# Nanobody mutations against UDP-3-O-(3-hydroxymyristoyl) glucosamine N-acyltransferase

The target is UDP-3-O-(3-hydroxymyristoyl) glucosamine N-acyltransferase from *Prochlorococcus marinus*.

Target sequence: MPQKGGVKIMSFVEIGTNCCIDRPAVGFTFIDEGTKLDNLIQIGHGVKIGKNCVFAAQVGIAGGANIGDGVIFAGQVGVNNRVKVGNNVIASSKCGIHCDIEDGKVISGFPAMENKSWLRSSSIFKKLPELAKKLRQLDKQ

Starting nanobody, numbered sequentially: QVQLQESGGGLVQPGGSLRLSCAASGSLSDIPAQGWYRQPPGKQREWVATINLGDDINYADSVKGRFAISRDNAKNTVYLQMNDLKPEDTAVYYCNALTTYDISWGQGTQVTVSS

Predicted starting complex, target first:
């Protein structure tokens, strides 16, 4: 009965070209019935993907993530390791999912903006924890 | 790209019915999934129903048995038949389509269920 890990792909799954599905050291990487993967998708070791999902090209799912049923990921969506994505979540292209997402959510996380605005925003981005601390101190005055 | 236009919304009494339409135009090849979502007043947009290429259909628990999604490929239109409408179904209803890399959304149609 013990196995060195494997991959289980259920009925009616479609997998595009150049997809990679990693087996874990123990247990299974699992893709449930009816899920459809486009091309160039990475499925990390021990990932669980529910039924009737649709992933567009170049989606990447890090190891141990758990994806519910009916999930729709647009192109180049990424999911961090061990994250739980609820049922029927829809994520727009290039969304970076770093925390658990509740069922039924519509999420985004990578809008383009004018280049000079981006450069200004990115220079401040590193200071957000410091700024947040200062703002909390002002709210207490 | 794909452009989506919803229609068929309106005011209806509890227990009534409406049929929403989502007409698609533009670059229509390779639409692997389409669906209906809704945004109730003061709440976030939530999933209602989805239909994919294999005609696999899924519904939110709150509408299962009352709503029916269908597709007419000749007209490039997806429908949402809404029966036994309740006040909690009041929302702006949006259709969407997953295209090559992106999700296209319609502008929405208002459904109001009120006495």
């Amino acid at each position: 009965m013990p196995q060195k890990g494997g991959v289980k792909i259920m009925s009616f799954v479609e997998i595009g070209t150049n997809c990679c599905i990693d087996r874990p050291a123990v247990g299974f990487t699992f893709i449930d019935e009816g899920t459809k993967l486009d091309n160039l998708i990475q499925i990390g070791h021990g990932v669980k993907i529910g039924k009737n999902c649709v992933f567009a090209a170049q989606v990447g799912i890090a190891g141990g993530a758990n994806i519910g049923d009916g999930v729709i990921f647009a192109g180049q969506v990424g999911v961090n390791n061990r994250v739980k994505v609820g049922n029927n979540v829809i994520a727009s292209s290039k969304c970076g999912i770093h925390c658990d997402i509740e069922d039924g959510k519509v999420i985004s996380g990578f809008p383009a903006m004018e280049n000079k605005s981006w450069l200004r925003s990115s220079s401040i981005f590193k200071k957000l924890p410091e700024l947040a601390k200062k703002l909390r101190q002002l709210d207490k005055q | 790209q794909v452009q989506l236009q919803e229609s068929g919304g309106g005011l209806v009494q509890p227990g009534g019915s409406l049929r929403l339409s989502c007409a698609a135009s533009g670059s229509l090849s390779d639409i692997p999934a389409q669906g209906w979502y809704r945004q109730p007043p003061g709440k976030q947009r939530e999933w209602v129903a989805t239909i994919n290429l294999g005609d696999d259909i899924n519904y939110a628990d709150s509408v299962k048995g009352r709503f029916a999604i269908s597709r007419d490929n000749a007209k490039n239109t997806v429908y949402l038949q809404m029966n036994d409408l309740k006040p909690e179904d009041t929302a702006v209803y949006y259709c969407n389509a997953l295209t090559t890399y992106d999700i296209s959304w319609g502008q929405g149609t208002q459904v109001t269920v009120s006495s």

All structures and binding outcomes here are computed predictions, with no experimental measurements behind them.

## CDR3 and CDR1

Would Y101R hurt how the starting nanobody sticks to the target?

Prediction: Yes, it should hurt. Y101 in CDR3 lies against target A57, Q58, G75 and Q76, hydrogen bonding to Q58 and pairing backbones with G75. The arginine mutant has no reliable pose. A flexible, charged chain probably substitutes poorly for the flat ring. The starting design remains the template, the best so far on which each mutant is built.

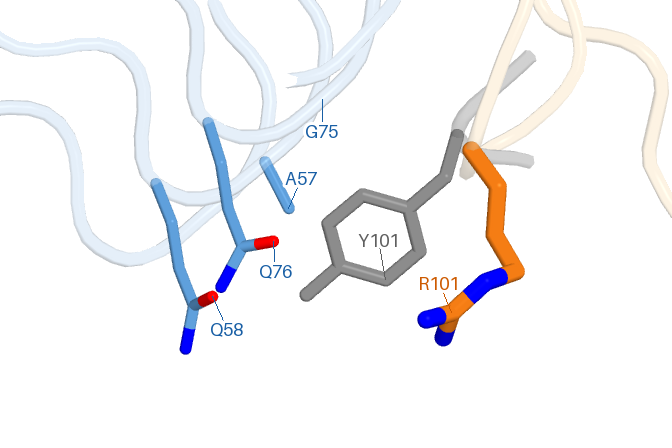
Y101R beside target A57, Q58, G75 and Q76, with the old side chain gray, the new one orange and target residues blue. These views use one predicted model apiece and draw its polar contacts as dashes; some don't hold up in repeat predictions, and the text doesn't count them.

Briefly: L98I and binding?

Prediction: It impairs binding. L98 in CDR3 rests on a nonpolar patch formed by target V54, I72 and A74. Isoleucine is equally greasy but branches nearer the backbone, and this mutant cannot be placed with confidence. Shape appears to matter, so leucine stays.

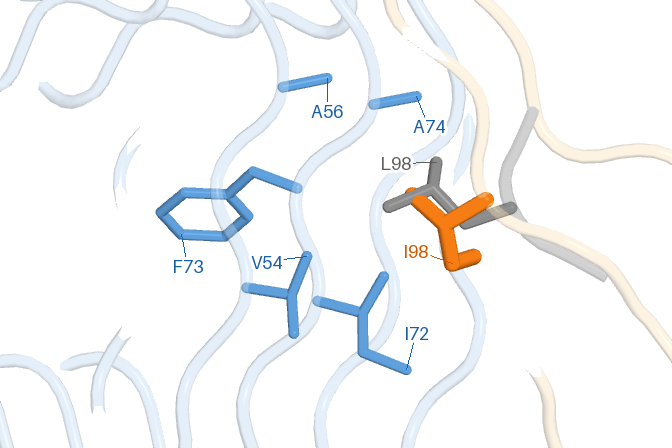
L98I with target V54, A56, I72, F73 and A74.

Would you expect L98N to loosen the nanobody's hold?

Prediction: Yes, it loosens. Asparagine branches like leucine but offers a polar amide to target V54, I72 and A74, and no dependable pose emerges. Burying an amide without hydrogen-bond partners is likely costly. The template is unchanged.

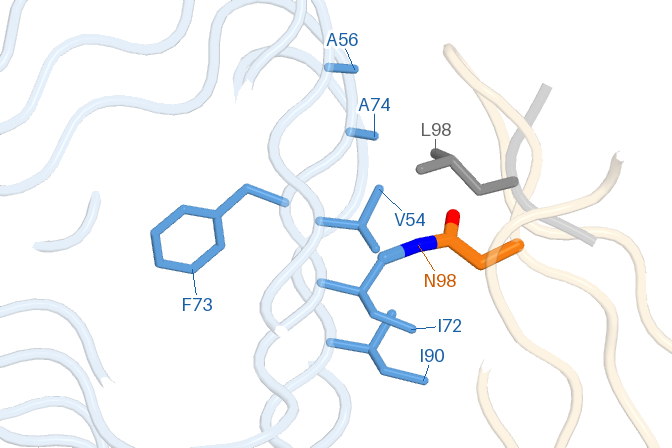
L98N with target V54, I72, A74 and I90.

Tighter or looser binding after P32L?

Prediction: Tighter, and this mutant becomes the template. P32 in CDR1 touches target V54, while leucine reaches both V54 and I72, plausibly covering the nonpolar patch better.

The pose also shifts. Binder L98 trades target V54 for I90, binder A33 meets target I72, and binder W47 gains target G104. In the framework, Y37 leaves target I90 and R45 leaves target V106. The benefit may owe something to this whole rearrangement.

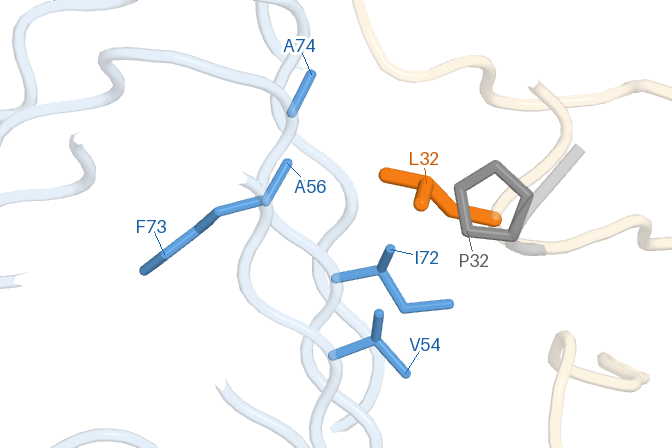
P32L near target V54, I72 and A74, with the old binder laid onto the new pose.

## CDR2

Is binding preserved in the D56L mutant?

Prediction: No, it is greatly reduced. In the template, D56 of CDR2 forms a salt bridge with target K36 and leans on target N52. Leucine cannot pair with the lysine's positive charge, which may explain why the mutant finds no convincing pose. Aspartate is retained.

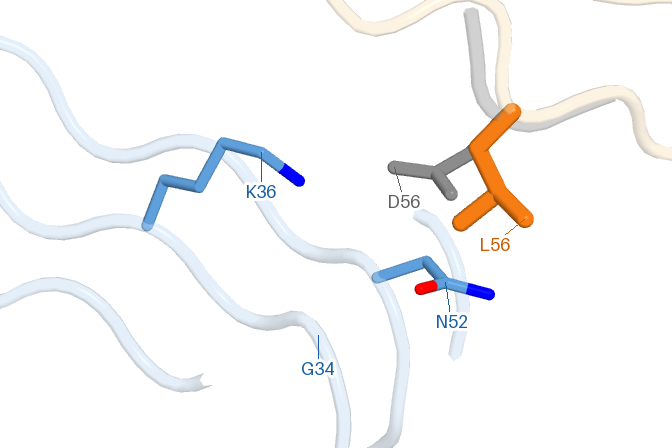
D56L laid onto the template's pose, near target G34, K36 and N52.

Would the nanobody mutation N52L hurt how it sticks?

Prediction: Yes, it should hurt badly. Binder N52 in CDR2 hydrogen bonds to the backbone of the target's own N52 and sits against target V54. Leucine might suit the valine, but it cannot make that hydrogen bond, and its pose is uncertain. The amide seems important and stays.

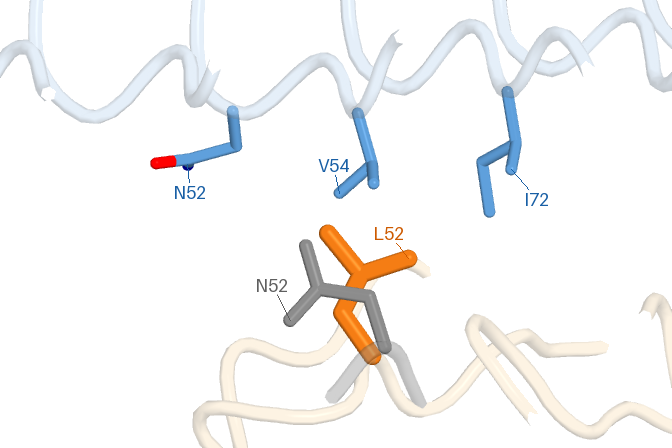
Binder N52L laid onto the template's pose, near target N52, V54 and I72.

## CDR3 and nearby CDR1

Briefly: L98Y and binding?

Prediction: It severely impairs binding. Binder L98 now nestles against target I72 and I90. With tyrosine there is no trustworthy pose, perhaps because a long, rigid ring with a polar tip overfills the space. The template keeps leucine.

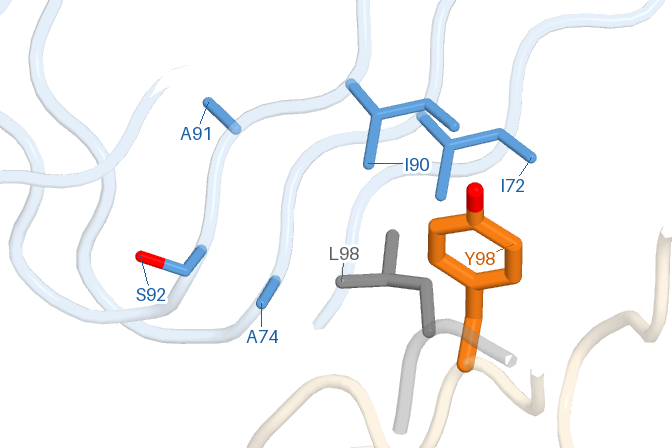
L98Y with target I72, A74, I90 and S92.

Would you expect T100R to loosen the hold?

Prediction: No, it tightens it. T100 in CDR3 makes a backbone-to-backbone hydrogen bond with target G75. Arginine preserves that bond and reaches out to form a salt bridge with target D38. The added charge pair is the likely benefit, and T100R joins P32L in the template.

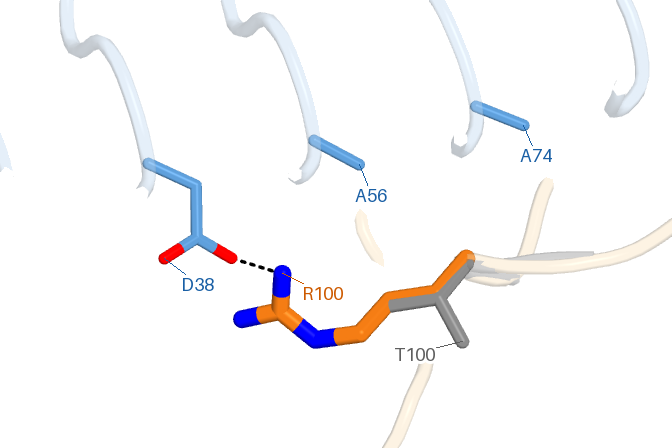
T100R with target D38, A56 and A74.

Tighter or looser binding after A33G?

Prediction: Tighter. A33 in CDR1 presses on target I72, whereas glycine only grazes it. Reduced contact does not itself explain the gain. Removing the methyl group may relieve crowding or let the loop bend more comfortably. A33G is carried forward.

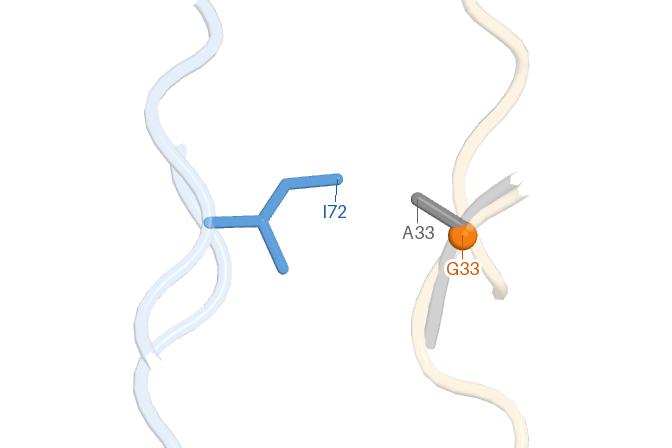
A33G beside target I72.

Is binding preserved in the T99M mutant?

Prediction: No, it falls sharply. At this CDR3 position, both threonine and methionine merely brush target A74, but their neighbors change. Binder R100 and Y101 lose their backbone pairing with target G75 and S93, respectively. Binder L32 moves from target V54 to A74, and binder L98 gains target S92. Threonine may support the loop shape that permits the pairing, and it is kept.

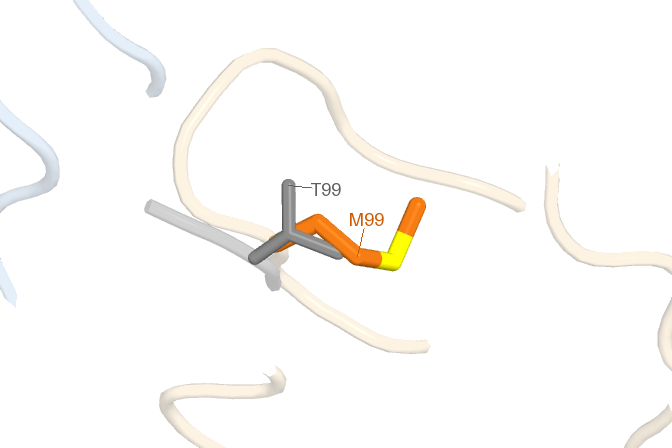
T99M, with no target residue near enough to be drawn.

## Side chains across CDR2 and CDR3

Would L53W hurt how the nanobody sticks?

Prediction: Yes, it should hurt. L53 in CDR2 contacts target V54. Tryptophan keeps that contact and adds target K36, so lost packing is not the explanation. The bulky ring might disturb this lysine, the partner of binder D56, though the contacts do not establish that. Leucine stays.

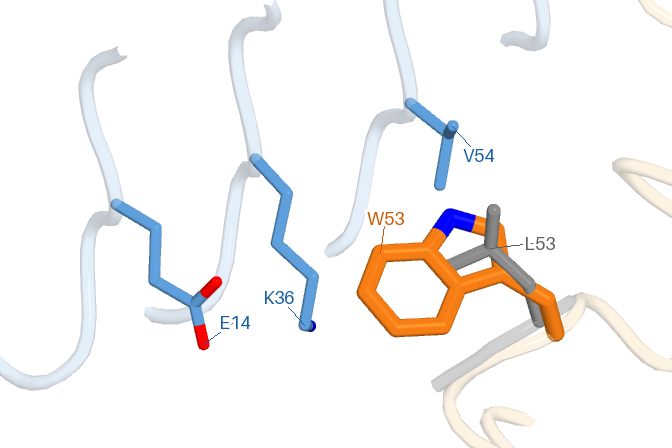
L53W with target E14, K36 and V54.

Briefly: L98Y and binding, now that the template includes T100R and A33G?

Prediction: It again impairs binding severely. Binder L98 still lies against target I72 and I90, and the tyrosine mutant again lacks a credible pose. The intervening mutations apparently do nothing to accommodate the ring, and the template stands.

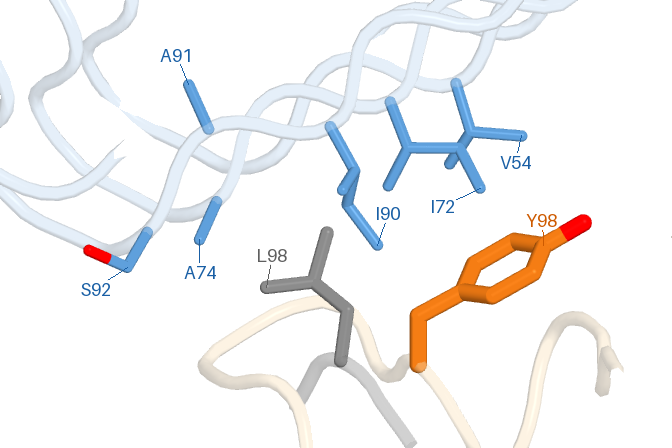
L98Y in the updated template, with target V54, I72, A74 and I90.

Would you expect Y101F to loosen the hold?

Prediction: No, the hold is about the same. In the current pose, binder Y101 hydrogen bonds to target S93 through its backbone, and phenylalanine does likewise. The hydroxyl therefore looks dispensable. Unlike Y101R, which was tried in the starting design, this mutation keeps an aromatic ring. With no clear gain, tyrosine remains.

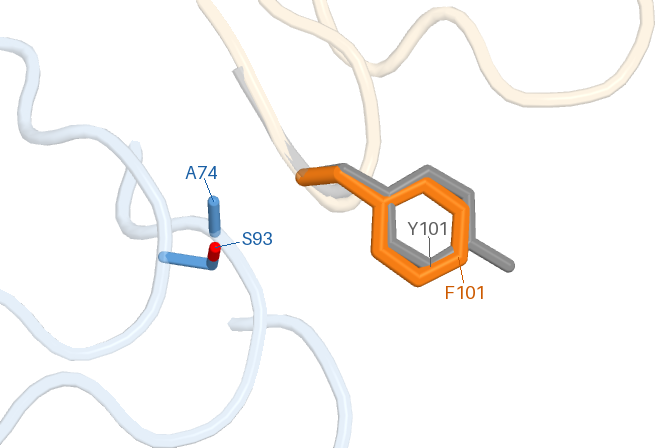
Y101F with target A74 and S93.

Tighter or looser binding after N58L?

Prediction: Neither, really. N58 in CDR2 only skims target G70 and N88. Leucine makes fuller contact with G70, but glycine offers little surface to bury, which may be why nothing is gained. The mutation is not adopted.

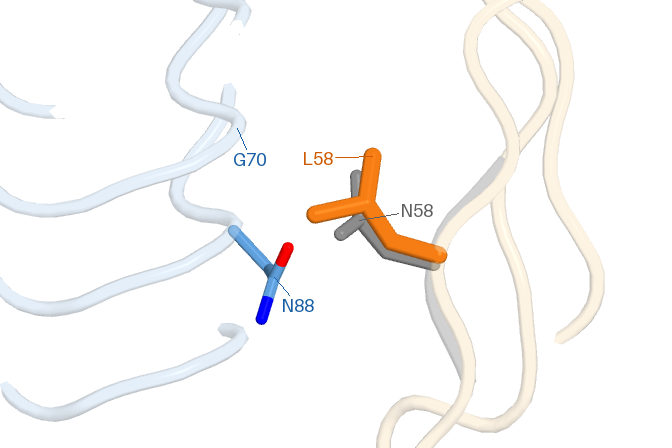
N58L with target G70 and N88.

Is binding preserved in the R100L mutant?

Prediction: No, it is much reduced. Binder R100 has a salt bridge to target D38 and a backbone bond to target G75. Leucine loses both, making only glancing contact with target A56, A74, G75 and S93. As in T99M, binder L32 slides from target V54 to A74 and binder L98 picks up target S92. Arginine outperforms both threonine and leucine, suggesting that its charge and reach help anchor CDR3. It stays.

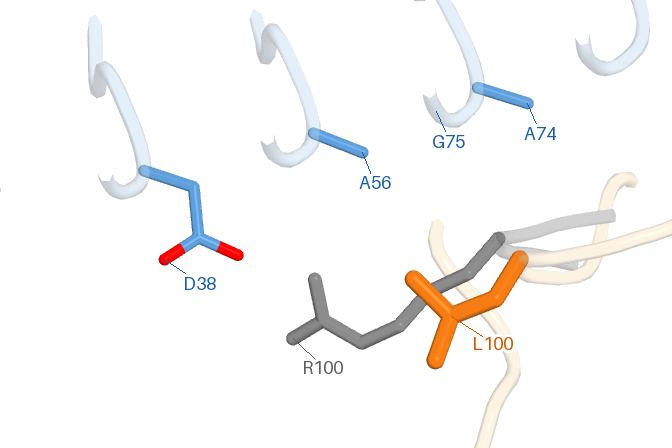
R100L with target D38, A56, A74 and G75.

## What the target wants

The best design combines P32L, A33G and T100R. It is predicted to bind far better than the starting nanobody, with moderate confidence in the modelled interface.

Its sequence: QVQLQESGGGLVQPGGSLRLSCAASGSLSDILGQGWYRQPPGKQREWVATINLGDDINYADSVKGRFAISRDNAKNTVYLQMNDLKPEDTAVYYCNALTRYDISWGQGTQVTVSS

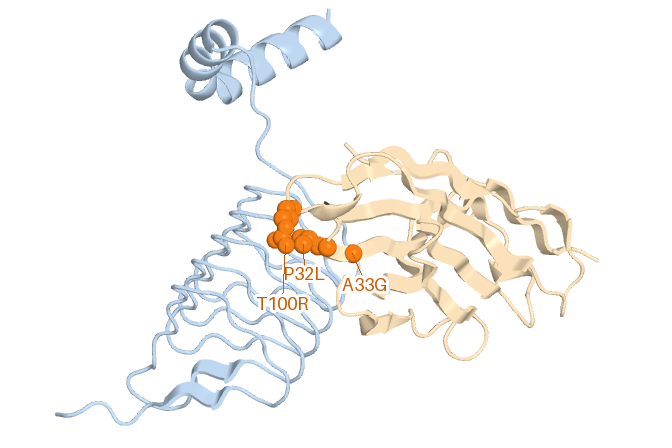
The final complex, with the target pale blue, the binder pale orange and side chains that differ from the start shown as orange spheres.

The predictions favor leucines over the target's nonpolar patch: binder L32 on V54 and I72, L53 on V54, and L98 on I72 and I90. Glycine is preferred to alanine at binder position 33. Binder I103 adds packing against target I90, S92 and V106, while framework Y37 and W105 meet target V106 and W47 meets target N88 and G104. These supporting residues were not mutated.

Around that patch, the predictions favor matched polar partners: binder D56 for target K36, binder R100 for target D38, and binder N52 for the backbone of target N52. CDR3 should keep its backbone pairing with target G75 and S93, which threonine at binder position 99 seems to support. Binder position 101 accepts tyrosine or phenylalanine, and 58 accepts asparagine or leucine.

They disfavor leucine in place of the binder's polar anchors at 52, 56 and 100, tryptophan at 53, methionine at 99 and, at least in the starting design, arginine at 101. Position 98 appears especially selective, with leucine preferred over isoleucine, asparagine and tyrosine.